# Antibody Fv variants against a DUF3562 domain-containing protein

Target, a DUF3562 domain-containing protein from Mycobacteriaceae: MIELSEQQIIDQLAQRLADAHVSVAPDRVAAVVHQEYSRFTGSPIRDFVPLFVERNARAELSRLGC

Starting Fv, numbered sequentially along each chain: VH: EVQLVQSGAEVKKPGSSVKVSCKASGYTFSDYMTSWVRQAPGQGLEWMGEIFALVDKAYYAQKFQGRVTITADESTSTAYMELSSLRSEDTAVYYCARWDDDTLSYDYWGQGTLVTVSS VL: NFMLTQPHSVSESPGKTVTISCTRSSGSIGSNEVQWYQQRPGSAPTTVIYRDDERPSGVPDRFSGSIDSSSNSASLTISGLKTEDEADYYCQSGDKDNSSYVFGGGTKLTVL

Predicted starting complex, target first:
């Protein structure tokens, strides 16, 4: 029985986004993802936090990239 | 121009069911969770549950588990709440509300739907 | 689940300051952020405070929120009271253990 923790899911997301946004440094991609993730610390329904984080991070990375 | 427009008032007999609709406009419905909150006459707000339409996943308050079903139709941007086995204590205004992932709060509410349960 | 307890009613004169409390029955008030909603008669609620102490655009700065760990409570403070502030006020917080939200019982504010 193997479950990824919420943090591990966010870490995997950060890696996927870094691979997809080659014009942004990987540690900058991780910082964006972490910043978006931190906004949900108090949210009681957690199942979709990674989806919300990905959506918001992609929008921010599109602003930064070129 | 975000709006949540609910179906009209209903009068129901005990033991029946009611299904209230909540049509969203002015935003991408699948990007947000939609919650249902009721308010009995002269009483406070009571959270019933919520749905994320993108994945068709609903959450329910324990009090309503087994009697409430919350669904969504992405093609019409409409959420639904169905409450079964109605009793007089279910007489209330039923609101839908959008959960905003930026403020972590309910930022837009429908106008409310009065459901009256009487014999 | 925990409960959020508010006084049933409060009253104060125009121009004065009122504070509405919201006490959490179990677990720490600091575990989840607190929102405050205003509801005028016949209307749906609207947000006046989110994330403990933030105001939405359009909400005047005379509305403020705070957290007191020692009393395990949140507070909504309204200074410079106006007659249009007469409404019901609800606190709300999340319950991670039950994947749910909890509203306080509500406080009727009368401006005399």
């Amino acid at each position: 029985m193997i479950e990824l923790s919420e943090q591990q899911i966010i870490d995997q997301l950060a890696q996927r986004l870094a691979d997809a946004h080659v014009s942004v440094a990987p540690d900058r991609v991780a910082a964006v993802v972490h910043q978006e993730y931190s906004r949900f610390t108090g949210s009681p329904i957690r199942d979709f936090v990674p989806l919300f984080v990905e959506r918001n991070a992609r929008a921010e990375l599109s602003r930064l990239g070129c | 121009e975000v709006q949540l427009v609910q179906s009209g008032a209903e009068v129901k007999k005990p033991g029946s069911s009611v299904k209230v609709s909540c049509k969203a406009s002015g935003y991408t419905f699948s990007d947000y969770m939609t919650s249902w909150v009721r308010q009995a006459p002269g009483q406070g707000l009571e959270w019933m549950g919520e749905i994320f339409a993108l994945v068709d996943k609903a959450y329910y308050a324990q009090k309503f588990q087994g009697r409430v079903t919350i669904t969504a139709d992405e093609s019409t941007s409409t959420a639904y709440m169905e409450l079964s086995s109605l009793r007089s204590e279910d007489t209330a205004v039923y609101y839908c509300a959008r959960w905003d992932d930026d403020t972590l709060s309910y930022d837009y509410w429908g106008q409310g739907t009065l459901v009256t349960v009487s014999s | 689940n925990f409960m959020l307890t508010q006084p049933h009613s409060v009253s104060e004169s125009p121009g004065k300051t009122v504070t509405i409390s919201c006490t959490r029955s179990s677990g720490s008030i600091g575990s989840n952020e607190v929102q405050w909603y205003q509801q005028r008669p016949g209307s749906a609620p609207t947000t006046v405070i989110y994330r403990d102490d933030e105001r939405p655009s359009g909400v005047p700065d005379r509305f403020s929120g705070s957290i007191d760990s020692s009393s395990n409570s949140a507070s909504l403070t309204i200074s410079g009271l106006k007659t249009e502030d007469e409404a019901d006020y609800y606190c709300q917080s999340g319950d991670k253990d039950n994947s749910s939200y909890v509203f306080g019982g509500g406080t009727k504010l009368t401006v005399l």

All structures and effects on binding described here were predicted by computation rather than measured.

## 1. Heavy-chain D102E

Heavy-chain D102, in CDR-H3, formed a salt bridge and a backbone hydrogen bond with target R39. Lengthening it to glutamate was predicted to be harmless but no improvement, so the starting Fv remained the parent sequence. E102 kept only the backbone bond, suggesting that the salt bridge contributed little.

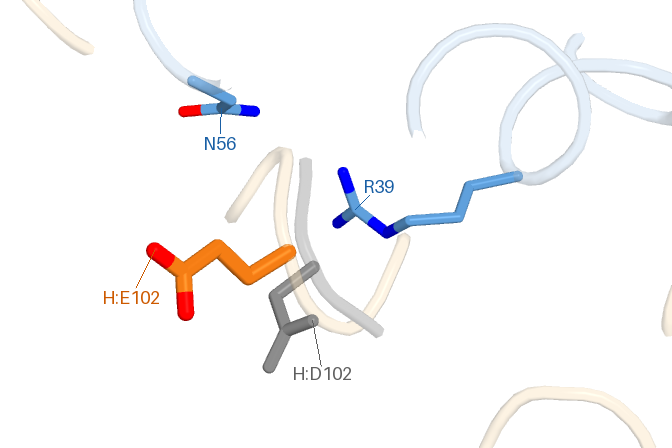
Heavy-chain D102E, with the old side chain in gray, the new one in orange, and target R39 and N56 in blue. Dashes in these pictures mark polar contacts in a single prediction; some don't hold up in repeat predictions, and the text doesn't count them.

## 2. Light-chain G94R

Arginine replaced light-chain G94, a CDR-L3 residue that only grazed target P44. The variant ranked far worse and was dropped. It could not be placed reliably on the target, so its contacts were unknown, but there may have been no room for a long, charged side chain.

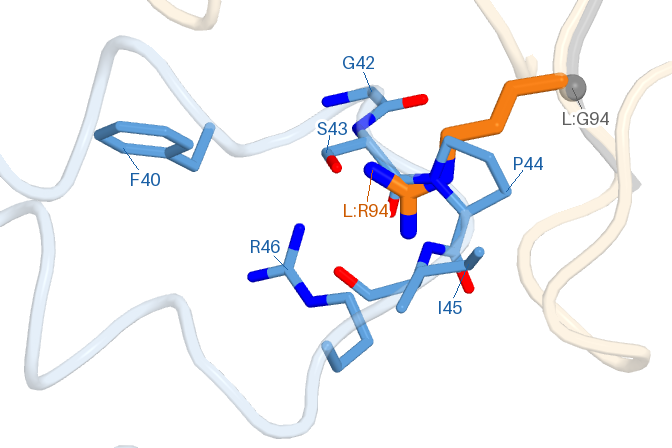
Light-chain G94R, overlaid on the parent's pose, beside target F40 and G42 through R46.

## 3. Heavy-chain W99L

Heavy-chain W99 in CDR-H3 rested against target F52. With leucine there, the design ranked about the same, and tryptophan stayed. L99 made no consistent target contact, while heavy-chain F52 reached target L51 and light-chain K96 left target G42. The indole's packing appeared dispensable.

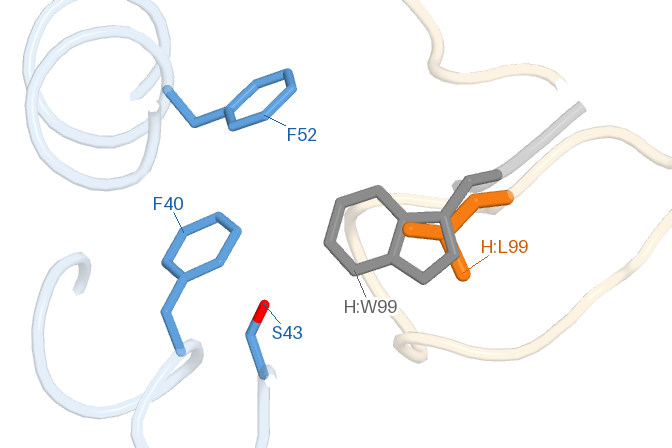
Heavy-chain W99L with target F40, S43 and F52.

## 4. Heavy-chain L104D

This trial put aspartate in place of heavy-chain L104, which lay against target F40. The change was computed to be unfavorable and was not kept. No dependable binding pose emerged, but a carboxylate would probably be a poor partner for that nonpolar ring.

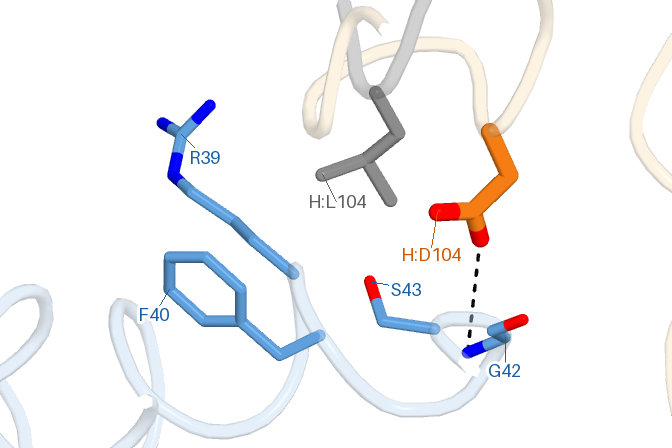
Heavy-chain L104D near target R39, F40, G42 and S43.

## 5. Heavy-chain D102Q

Heavy-chain D102, the salt-bridge partner of target R39, was changed to glutamine. This was predicted to boost binding and entered the parent sequence. Q102 kept the backbone bond to R39 and hydrogen-bonded to target N56, while heavy-chain D101 gained a backbone bond to R39. Since the similarly sized glutamate had not helped, the neutral amide likely mattered more than length.

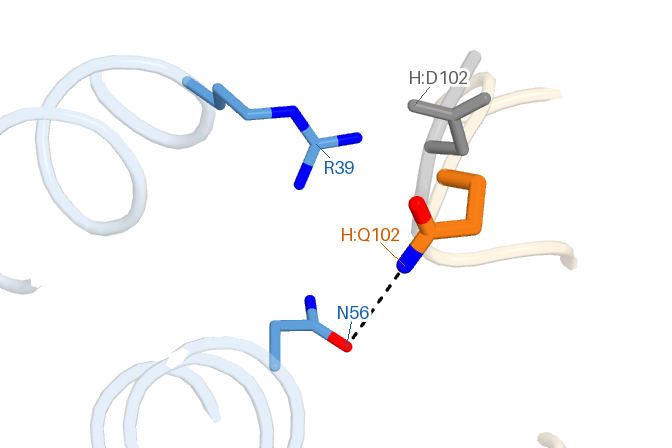
Heavy-chain D102Q with target R39 and N56.

## 6. Heavy-chain Y59S

Heavy-chain Y59 in CDR-H2 packed against target I45 and F48 and hydrogen-bonded to D47. Shrinking it to serine was computed to be neutral, and tyrosine was retained. S59 only brushed those residues, but light-chain Y101 gained contact with target I45, perhaps offsetting the loss.

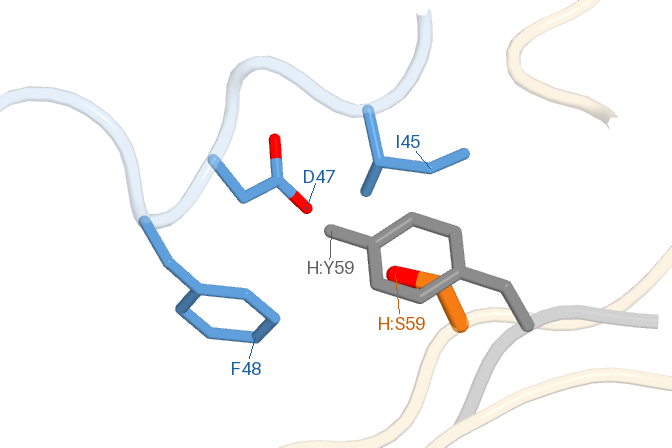
Heavy-chain Y59S beside target I45, D47 and F48.

## 7. Heavy-chain D101S

Heavy-chain D101 in CDR-H3 touched target F40 and F52, formed a salt bridge with R55, and hydrogen-bonded to R39 and N56. Serine ranked about level with it and was not adopted. S101 held on to only F52 and N56, while light-chain R51 settled against target R39. The negative charge thus seemed optional.

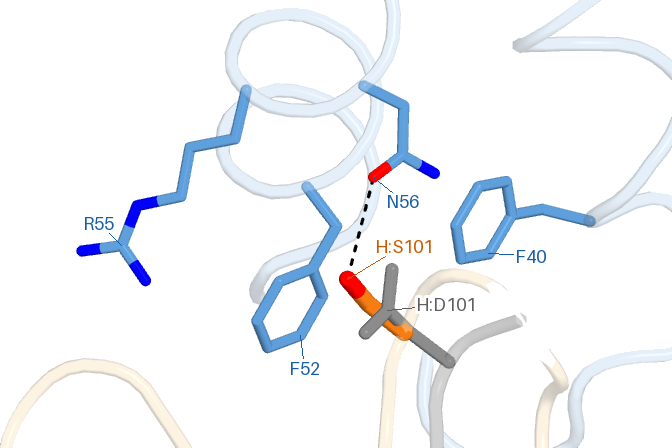
Heavy-chain D101S with target F40, F52, R55 and N56.

## 8. Heavy-chain D101Y

The same heavy-chain D101, paired with target R55, next became tyrosine. The change was predicted to stabilize the complex and was carried forward. Y101 lay against target F52 and R55 and made a backbone hydrogen bond to N56. Heavy-chain D31 gained packing with target R55, as did light-chain R51 with target R39, though heavy-chain Q102 lost its hydrogen bonds to the target. Broader packing may have outweighed the lost polar contacts.

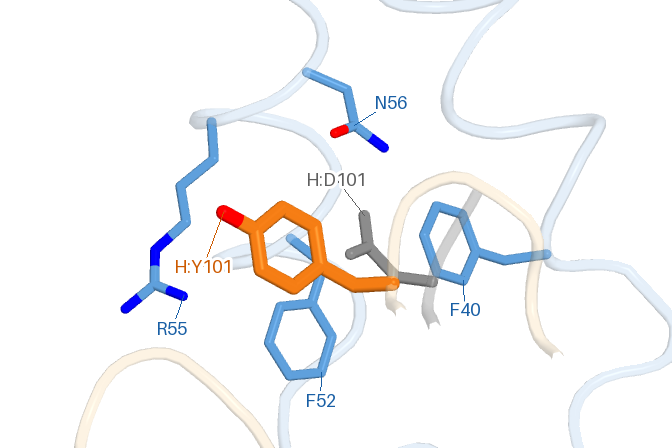
Heavy-chain D101Y among target F40, F52, R55 and N56.

## 9. Light-chain N32S

Light-chain N32 in CDR-L1 hydrogen-bonded to the backbone of target G42. The serine variant ranked better and became the parent sequence. S32 made the same bond, and heavy-chain Q102 regained its backbone bond to target R39. Light-chain K96 no longer sat near the like-charged target R46, while heavy-chain E50 lost contact with target I45. A shorter side chain may have let this target loop sit more comfortably.

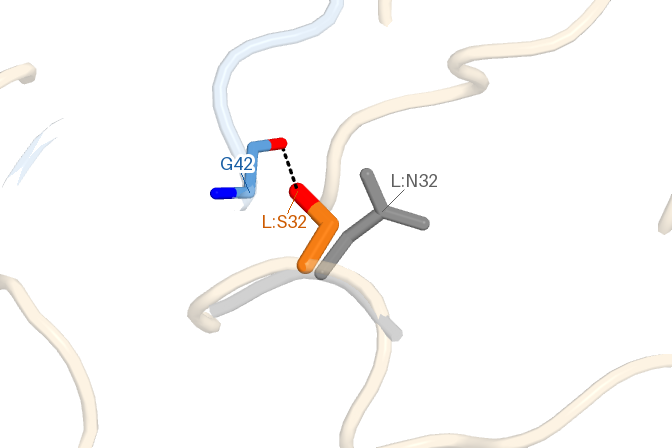
Light-chain N32S next to target G42.

## 10. Heavy-chain Y59F

Phenylalanine removed the hydroxyl from heavy-chain Y59, which contacted target I45, D47 and F48. Predicted binding hardly moved, and the parent sequence stood. F59 packed against the same residues without the hydrogen bond to D47, which instead formed a salt bridge with heavy-chain K57. The hydroxyl appeared unnecessary.

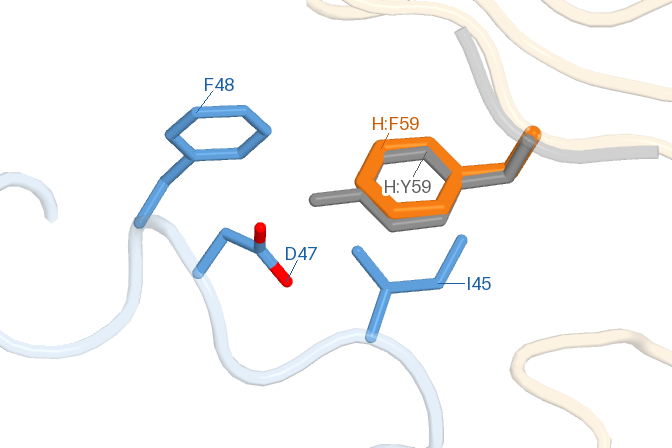
Heavy-chain Y59F with target I45, D47 and F48.

## 11. Heavy-chain Y59Q

Heavy-chain Y59, still against target I45, D47 and F48, was changed to glutamine. This was computed to be strongly unfavorable and was discarded. Q59 touched only I45, although heavy-chain K57 again paired with target D47. Ring loss alone could not explain the result, because serine had been tolerated. Possibly a longer polar group was costly to bury beside this hydrophobic patch.

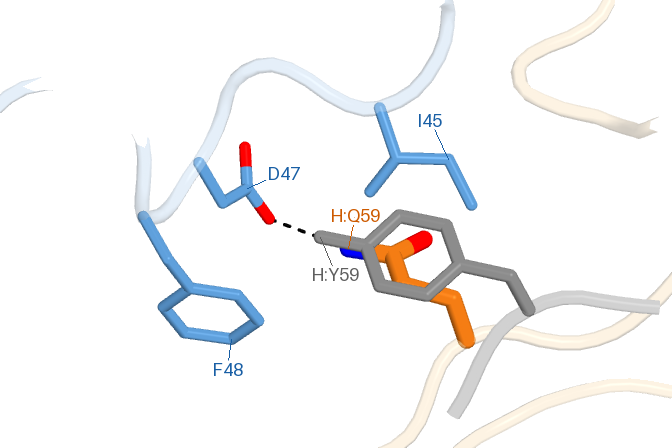
Heavy-chain Y59Q near target I45, D47 and F48.

## 12. Light-chain Y101L

Light-chain Y101 in CDR-L3 leaned on target P44. Substituting leucine was predicted to diminish binding sharply, so tyrosine stayed. L101 scarcely reached P44. Aromatic faces pack well against proline rings, and a shorter, branched side chain probably could not reproduce that fit.

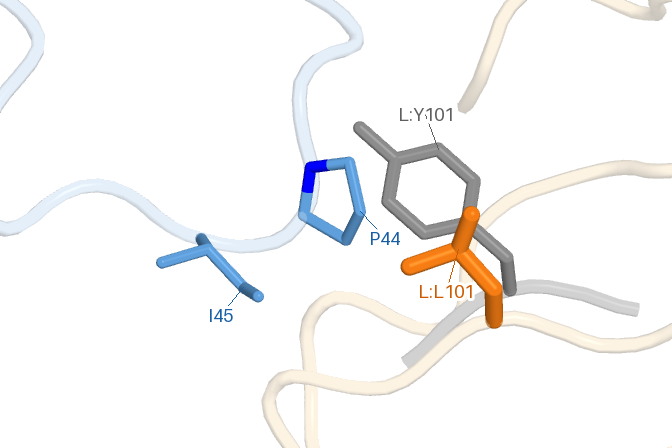
Light-chain Y101L with target P44 and I45.

## 13. Heavy-chain M33I/Y59F/Y101D

Three heavy-chain positions changed together. M33 in CDR-H1, which touched target I45, F48 and F52, became isoleucine. Y59, against target I45, D47 and F48, became phenylalanine, and Y101, against target F52, R55 and N56, reverted to aspartate. The combination was predicted to be helpful, and all three changes were kept.

Heavy-chain I33 contacted target F48 and F52, while heavy-chain W47 and E50 took up packing against target I45. Heavy-chain F59 and K57 behaved as in trial 10, and heavy-chain D101 recovered its earlier contacts, including the salt bridge to target R55. The extra packing by heavy-chain D31 and light-chain R51 disappeared. A better fit around I45 may have contributed, but no single change could be credited.

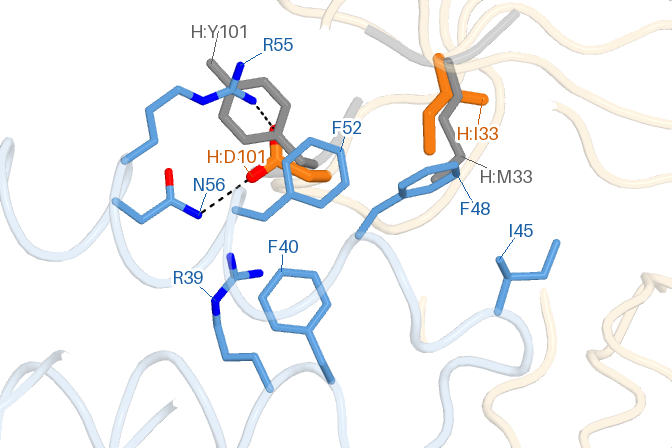
Heavy-chain Y101D and M33I with target R39, F40, I45, F48, F52, R55 and N56.

## 14. Heavy-chain F52M

Heavy-chain F52 in CDR-H2 sat against F48, L51 and F52 on a target helix. Methionine there was predicted to destabilize the complex severely and was rejected. M52 still reached target F48 and F52 but missed L51, suggesting that a flexible chain covered this surface less well than a broad ring.

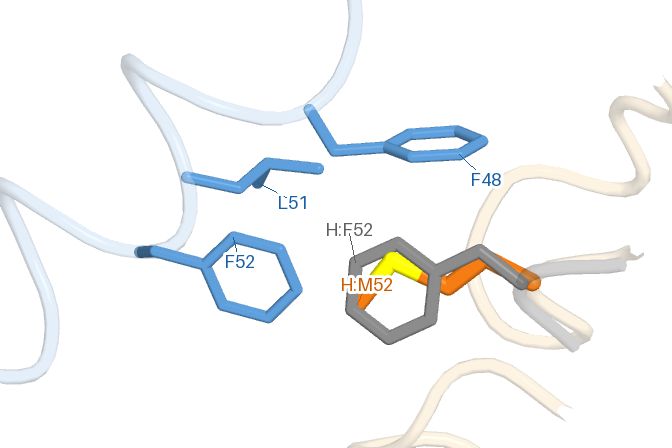
Heavy-chain F52M beside target F48, L51 and F52.

## 15. Heavy-chain D31Q

Heavy-chain D31 in CDR-H1 held target R55 through a salt bridge and a backbone hydrogen bond. Glutamine left the ranking essentially unchanged and was not carried forward. Q31 kept the backbone bond and replaced the salt bridge with a hydrogen bond, apparently an adequate substitute.

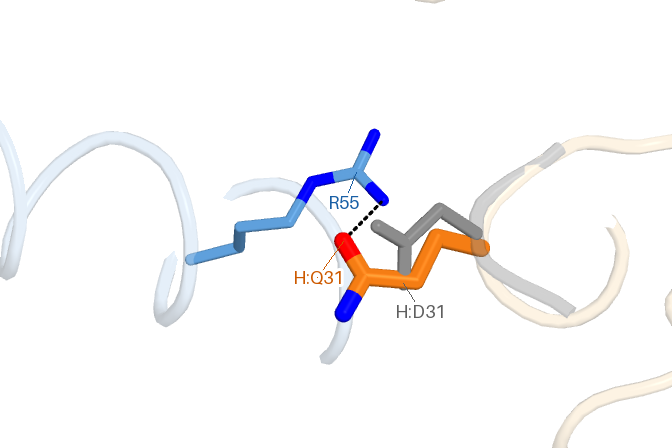
Heavy-chain D31Q next to target R55.

## The best design and what the predictions favored

The best design came from trial 13 and ranked far better than the start, with a confidently predicted interface. It carried heavy-chain M33I/Y59F/D102Q and light-chain N32S.

Final sequence: VH: EVQLVQSGAEVKKPGSSVKVSCKASGYTFSDYITSWVRQAPGQGLEWMGEIFALVDKAFYAQKFQGRVTITADESTSTAYMELSSLRSEDTAVYYCARWDDQTLSYDYWGQGTLVTVSS VL: NFMLTQPHSVSESPGKTVTISCTRSSGSIGSSEVQWYQQRPGSAPTTVIYRDDERPSGVPDRFSGSIDSSSNSASLTISGLKTEDEADYYCQSGDKDNSSYVFGGGTKLTVL

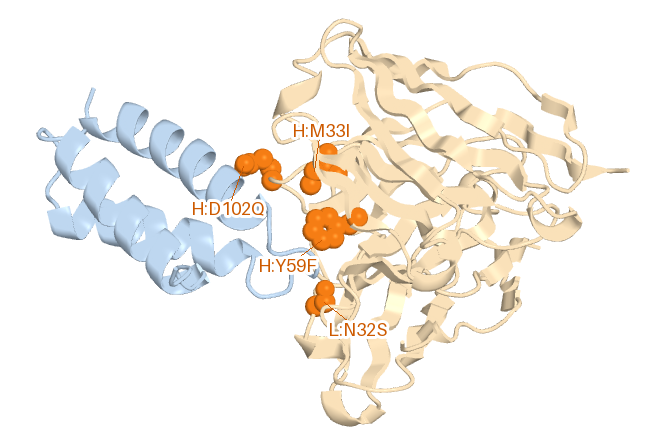
The final complex, with the target in pale blue, the binder in pale orange, and side chains that differ from the start as orange spheres.

Above all, the predictions favored nonpolar cover for the target's hydrophobic residues. That meant aromatic rings at heavy-chain 52, over target F48, L51 and F52, and at light-chain 101, over target P44, along with leucine at heavy-chain 104 against target F40. Heavy-chain I33 and F59 added to this cover, although position 59 also accepted tyrosine or serine.

Among polar contacts, the predictions preferred glutamine at heavy-chain 102, near target R39 and N56, and serine at light-chain 32, against the backbone of target G42. The salt bridges from heavy-chain 31, 101 and 102 were individually replaceable, and heavy-chain 101 accommodated aspartate, serine or tyrosine.

The changes to avoid, by these predictions, were arginine in place of light-chain G94, aspartate at heavy-chain 104, glutamine at heavy-chain 59, and loss of the ring at heavy-chain 52 or light-chain 101.